Designing a minibinder for a Micrococcales L,D-TPase domain

A tryptophan on a beta strand marks the site considered here, on an L,D-TPase catalytic domain-containing protein from Micrococcales. The binder is a miniprotein of 74 residues. All structures and outcomes below are computed predictions, untested by experiment.

Target sequence: MEPEPPAVLARGSGGEAVWALQEQLNATGYWCGAPDGGFGHLTQQAVWAAQKAHGLVRDAVVGPGTRAALETGYRPAPAYGGDHVEVHLASQLLLVVRGGATTMTLNTSTGNGEPYEFEDGIYDAHTPPGDFAVWLTHSNGWRDGELGEMYRPMFYSGNYAVHGSESIPPYPASHGCARVSVAAMEMIWAQGLMSMGSRVVVV

Starting binder: RKKSRLNGIPAVSEEKLEELMEAAEELGLSPEDVEVKYMPDMTEEEFRRLLYSLGMSKEAIDELWEKYLELAER

Backbone model:
Amino acid sequence: MEPEPPAVLARGSGGEAVWALQEQLNATGYWCGAPDGGFGHLTQQAVWAAQKAHGLVRDAVVGPGTRAALETGYRPAPAYGGDHVEVHLASQLLLVVRGGATTMTLNTSTGNGEPYEFEDGIYDAHTPPGDFAVWLTHSNGWRDGELGEMYRPMFYSGNYAVHGSESIPPYPASHGCARVSVAAMEMIWAQGLMSMGSRVVVV
Amino acid sequence: RKKSRLNGIPAVSEEKLEELMEAAEELGLSPEDVEVKYMPDMTEEEFRRLLYSLGMSKEAIDELWEKYLELAER
């Protein structure tokens, strides 16, 4: 007789098992905010980040495969040393890098490569790779409900920004900016993880 | 001086950027919420998208684009 397998955790799960998951996610850099024992939006974001980092199915369901991956303690390696932020297009991850080490791995969603209309033109939702620096910030950032939702953006190249959003799926879905959760953007501002002049690398 | 360009055109100096920000303020941009270090080289589309993201109207953006072109020319 085999022992019962650990519970599968997903959006809507709660209790001590979720609290332990949240501690494990944070301890391995997949930031989900303060543990509270409720599998909500931030826990979903962190599980997606972990699944992306391990090349797993991005279903935000913590089953045996995702649980085993989290137990490794793996963090994606940065492309560059020093202190900066990296947006990884292939994996759709945002890495906070300090001292050449990934300290946080966040779920992000960048340009989906599809055409979109703006004024009288049609443009591609491309997120250009490159090595950039924050040049403009907007500290009070729910400015344009008609154009979409940019929470407290930090622009690093022309109109391309890292910004908070209410919708950050595990795949590219923006017109070119890198979306993170509103809470992650609050944390970025509050902890100075990005600021004016911060290096942003898009690979 | 051989200054490598970082993300902007040298013709938009710090003084010209201040003029542009003053014009933007007159057209409705809330200056206390926005910090700008320099003006990178941008297409017209990038410029307009940026200002829409900051909450400016199409009419204000049209006016500010004309001001930008004027400043970049000087």

The binder's first strand and the loop before it pair with the target's backbone at W135, T137 and S139. Its second helix lies across target F118, M150 and F155. Each round mutates the parent sequence, meaning the best design so far.

Problem 1. Is V36K+K58T a help, a hindrance, or neither for binding?

Solution. A large hindrance, as predicted. In the parent, binder V36 rests against target W135 and L136, while K58, in the third helix, grazes target E119. The variant has no reliable pose. Burying a charge at strand position 36 is a plausible cause, though the two mutations are not separated.

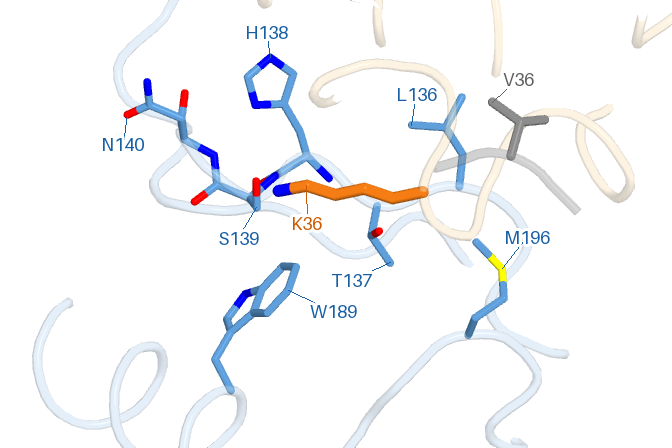
V36K near target L136, T137, H138, S139, N140, W189 and M196, with the old side chain gray, the new one orange and target residues blue. These views use one predicted model apiece and draw its polar contacts as dashes; the discussion ignores those that don't recur across predictions.

Problem 2. Is E35N likely to be harmful to binding?

Solution. Yes, likely very harmful. Binder E35 pairs its backbone with target T137 and leans on target M196, but with asparagine there the binder finds no convincing placement. Asparagine is shorter and less suited to strands, which may unsettle the pairing.

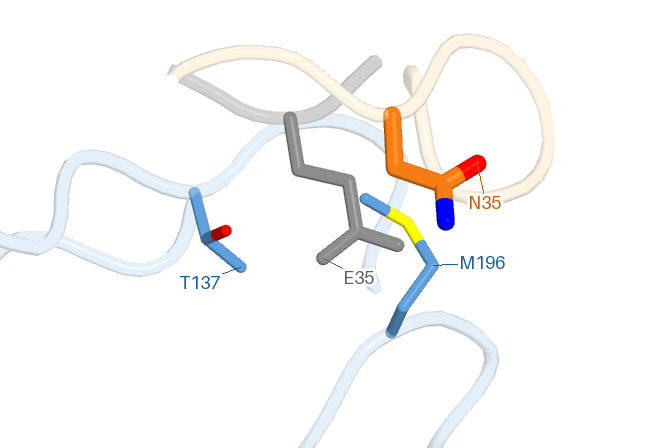
E35N beside target T137 and M196.

Problem 3. What is the predicted effect of V36I on binding?

Solution. Negative. Isoleucine touches target W135 and L136 just as valine does, so the contacts do not explain the loss. Its larger branched side chain may fit this strand position awkwardly.

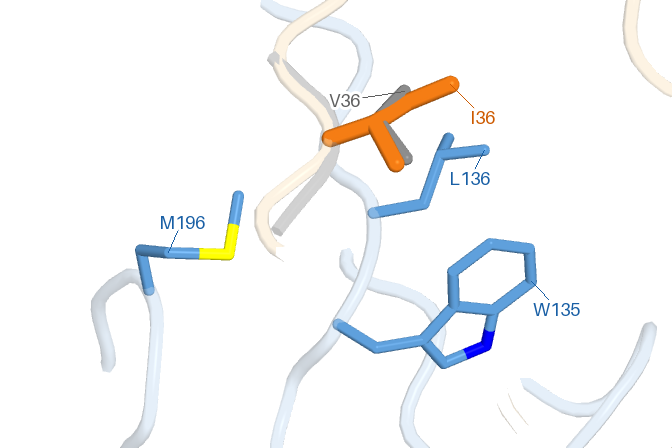
V36I with target W135, L136 and M196.

Problem 4. What happens to binding in the P40V+L54D variant?

Solution. It likely falls sharply, and no dependable pose remains. In the parent, loop residue P40 meets target W135, and L54 in the second helix meets target L136 and H138. Aspartate may bring an unwelcome charge into that packing, and losing proline may loosen the loop.

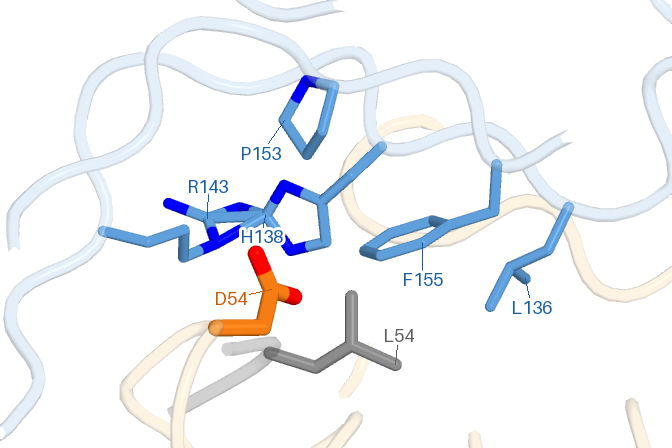
L54D among target L136, H138, R143, P153 and F155.

Problem 5. Would M39V disrupt binding to the target?

Solution. No, predicted binding looks about the same. Methionine in this binder loop lies against target W135, whereas valine hardly reaches it, suggesting that this particular contact contributes little. The parent sequence keeps M39.

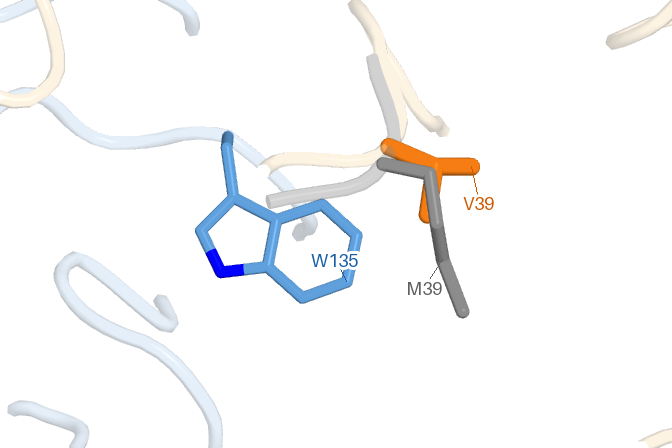
M39V next to target W135.

Problem 6. What is the verdict on E32D+R48E: a help, a hindrance, or neither?

Solution. Neither, by prediction, and the pair is not kept. Binder loop position 32 skims target S139 either way. In the second helix, R48E gives up packing with target F118 and a salt bridge to target E119. The pose shifts: binder E45 gains target G158 and N159, and binder E46 gains target W135, while binder D33 loses target H138 and N140. The gains may offset the losses.

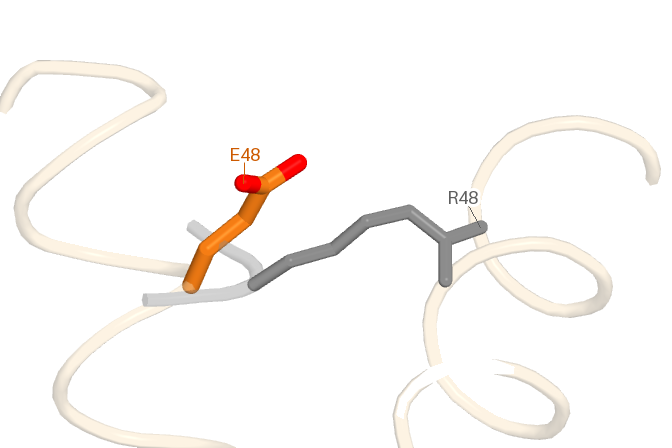
R48E with the old binder laid onto the new pose, and no target residue near enough to draw.

Problem 7. Is E46Y+L54M likely to harm binding?

Solution. Yes, likely severely. In the parent's second helix, E46 contacts target N159, and L54 contacts target L136 and H138. The variant cannot be placed with confidence. A bulky ring or a longer hydrophobic chain could crowd this helix face, and either mutation may be responsible.

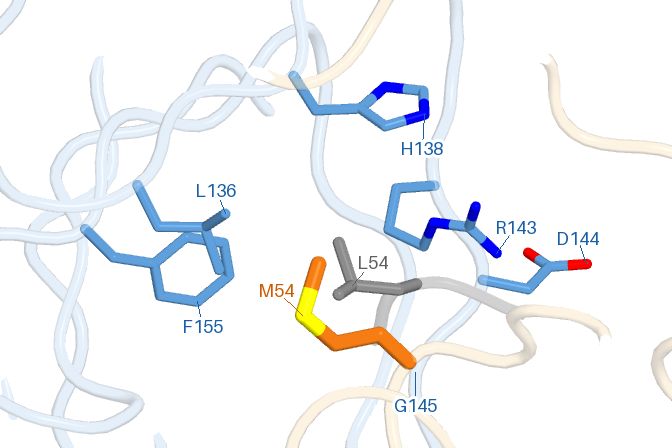
L54M amid target L136, H138, R143, D144, G145 and F155.

Problem 8. What effect on binding is expected from V34N+G55I?

Solution. Negative, and strongly so, with no settled pose. Binder V34 covers target L136 and H138 from the strand, while loop residue G55 has no lasting target contact. Asparagine may weaken the strand's nonpolar packing, and isoleucine may resist a turn that glycine allows.

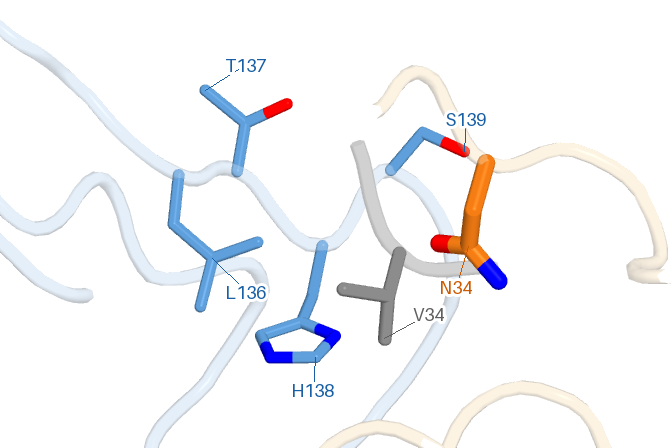
V34N alongside target L136, T137, H138 and S139.

Problem 9. What becomes of binding with Y52Q?

Solution. It likely drops a long way. From the second helix, binder Y52 lies against target F118 and E119 and hydrogen bonds to the latter. The glutamine variant has no trustworthy pose. Glutamine can also hydrogen bond, but perhaps makes nothing here that repays the lost ring packing.

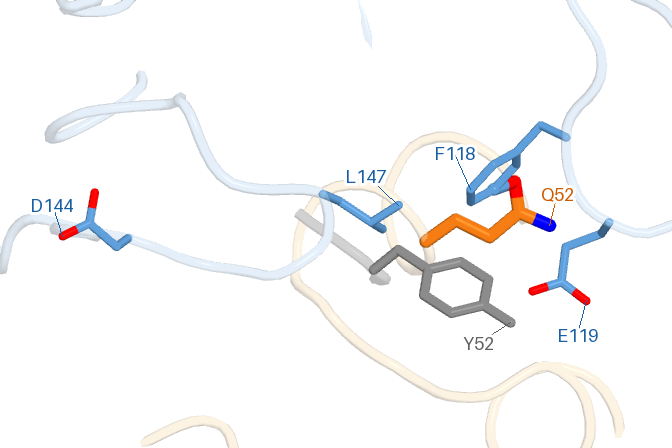
Y52Q with target F118, E119, D144 and L147.

Problem 10. Would R49K disrupt binding?

Solution. No, it enhances predicted binding. Arginine at this second-helix position touches target F118 and N159. Lysine keeps both, adds target Y123 and L147, and hydrogen bonds to target Y116. Binder Y52 also gains contact with target E146. The slimmer lysine tip seems to suit this aromatic cluster better than arginine's broad one. R49K enters the parent sequence.

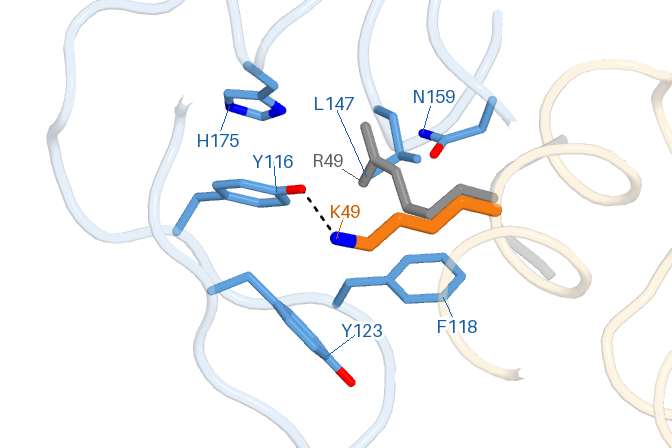
R49K among target Y116, F118, Y123, L147, N159 and H175.

Problem 11. Does M42V+Y52N help binding, hinder it, or neither?

Solution. It is predicted to hinder it greatly, leaving no clear pose. In the parent, loop residue M42 reaches target W135 and G158, and Y52 sits against target F118 and E146. Shortening both may remove too much packing at once, but the blame cannot be assigned to one.

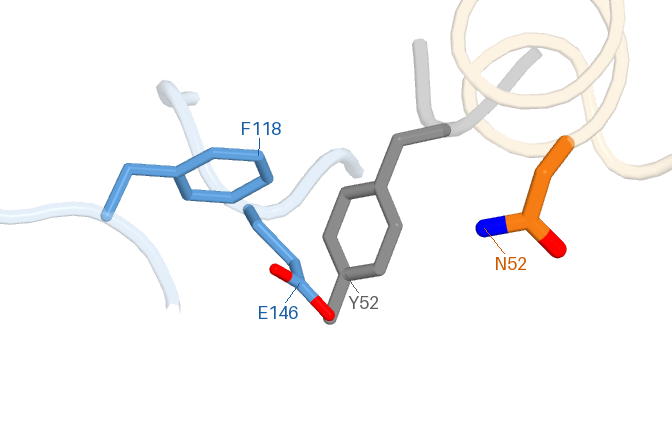
Y52N near target F118 and E146.

Problem 12. Is E46Y+L54Y likely to be harmful to binding?

Solution. Yes, likely very harmful, and the placement becomes uncertain. Binder E46 only brushes target G158, N159 and Y160, while L54 nestles against target L136, H138 and F155, where tyrosine may be too large. Since round 7 also includes E46Y, that mutation could equally account for both losses.

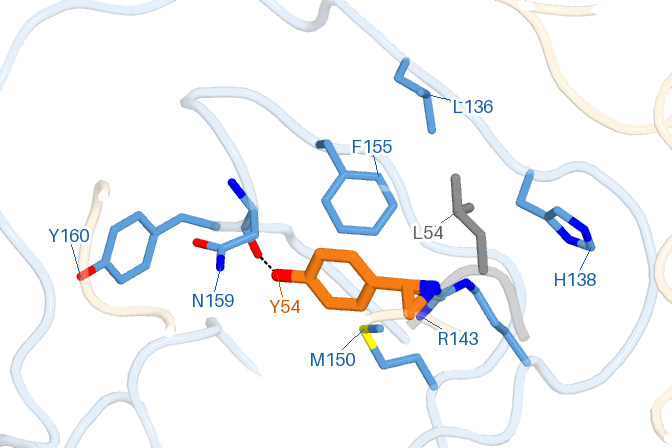
L54Y with target L136, H138, R143, M150, F155, N159 and Y160.

Problem 13. What is the computed effect of Y52N+S53A on binding?

Solution. Positive. Binder N52 keeps tyrosine's contacts with target F118 and E146 and adds a hydrogen bond to the E146 backbone. Next along the helix, A53 retains serine's contact with target M150 but not F155. Binder K58 gains target E119, and K49 loses target L147.

Alanine favors helices and suits a nonpolar neighbor, so it may help position the short asparagine. Y52N also appears in round 11, so the accompanying mutation evidently matters. Both mutations are carried forward.

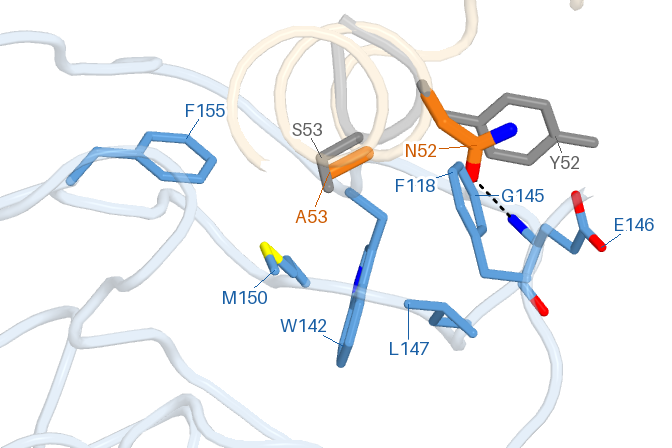
Y52N+S53A among target F118, W142, G145, E146, L147, M150 and F155.

Problem 14. What happens to binding in the G55Y+K58R variant?

Solution. It likely goes down steeply, with no credible pose. In the parent, G55 just grazes target D144, and K58 rests on target E119. Arginine preserves the charge, so a large ring in place of the loop glycine is the likelier culprit, although this is not tested alone.

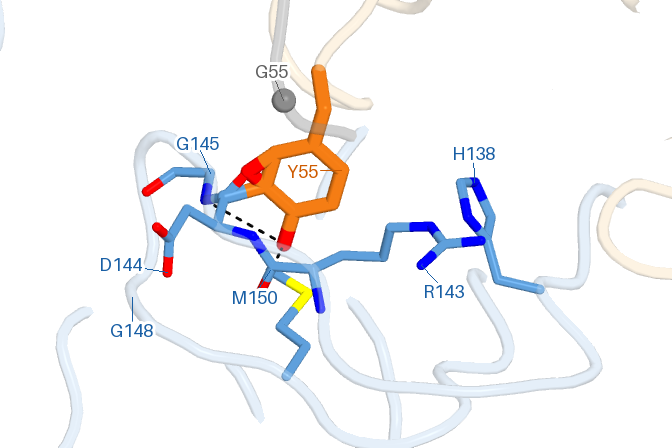
G55Y near target H138, R143, D144, G145, G148 and M150.

Problem 15. Would V36M+L50A disrupt binding to the target?

Solution. No, modelled binding improves. On the binder strand, M36 keeps valine's contacts with target W135 and L136. On the second helix, A50 keeps target F155 and N159 but gives up leucine's contact with W135. Binder Y38 moves from target W135 to M196 and G197, binder A53 gains target F155, and binder V34 loses target L136.

Trimming one side chain beside the tryptophan may make room for a longer, flexible one, room that isoleucine may lack in round 3. The pair shares the credit and joins the parent sequence.

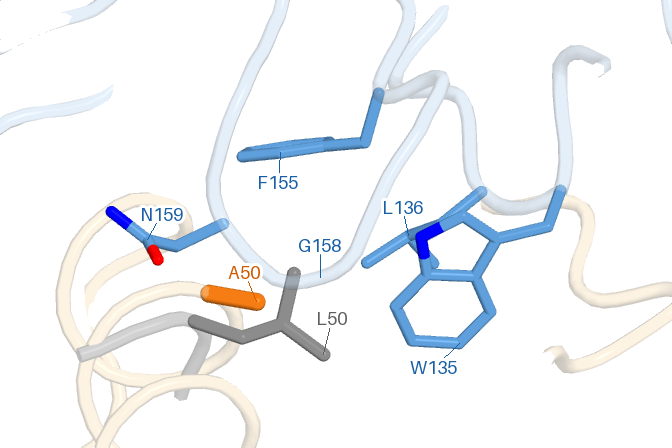
L50A with target W135, L136, F155, G158 and N159.

Problem 16. Is E32D+N52H a help, a hindrance, or neither for binding?

Solution. The prediction is a large hindrance. Binder position 32 still only skims target S139. Histidine at 52 keeps target F118 but trades the hydrogen bond to the target E146 backbone for one to target E119, and binder Y38 loses target M196. The lost backbone bond may be the better anchor, though a contribution from E32D cannot be excluded. The parent stands.

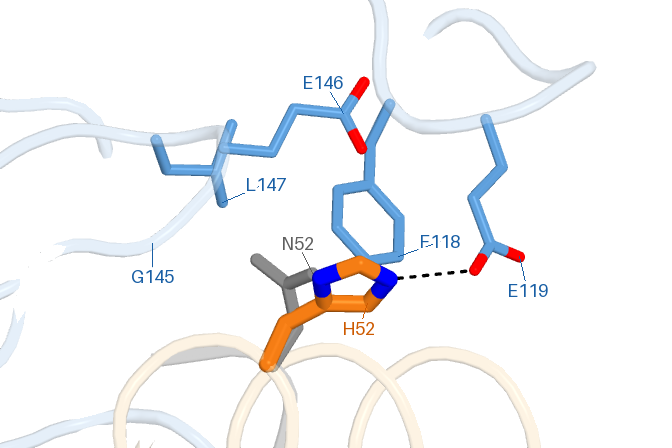
N52H beside target F118, E119, G145, E146 and L147.

The best design comes from round 15 and carries V36M+R49K+L50A+Y52N+S53A. It is predicted to be far better than the start, with a confidently modelled interface.

Final binder: RKKSRLNGIPAVSEEKLEELMEAAEELGLSPEDVEMKYMPDMTEEEFRKALNALGMSKEAIDELWEKYLELAER

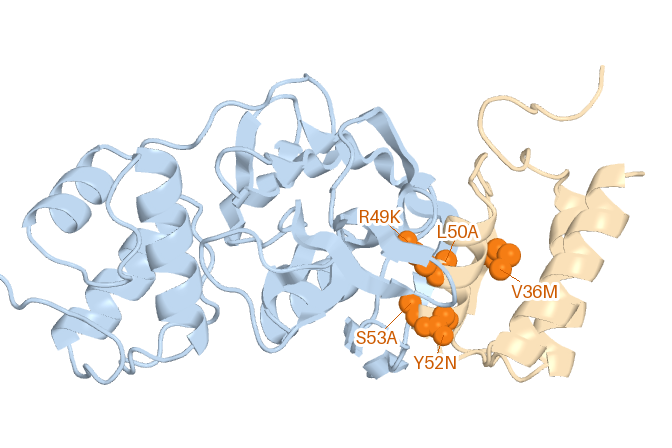
The final complex, with the target pale blue, the binder pale orange and side chains that differ from the start as orange spheres.

The predictions favor a binder whose backbone at positions 33, 35 and 37 pairs with target S139, T137 and W135. Glutamate suits position 35 far better than asparagine. Nonpolar side chains at binder 36, 39, 40 and 42 surround target W135, with valine tolerated at 39 and methionine at 36 favored together with alanine at 50.

Along the second helix, they favor lysine at 49 among target Y116, F118 and Y123. They also favor asparagine at 52, bonded to the target E146 backbone, in company with alanine at 53 against target M150 and F155. Leucine at 54 completes that face, while the salt bridge from binder R48 appears dispensable.

The single mutations to avoid are E35N, V36I and Y52Q. Evidence from pairs, which is less certain, also argues against polar or charged residues at binder 34 and 36, tyrosine at 46, histidine at 52, replacing L54, and bulky residues in place of G55.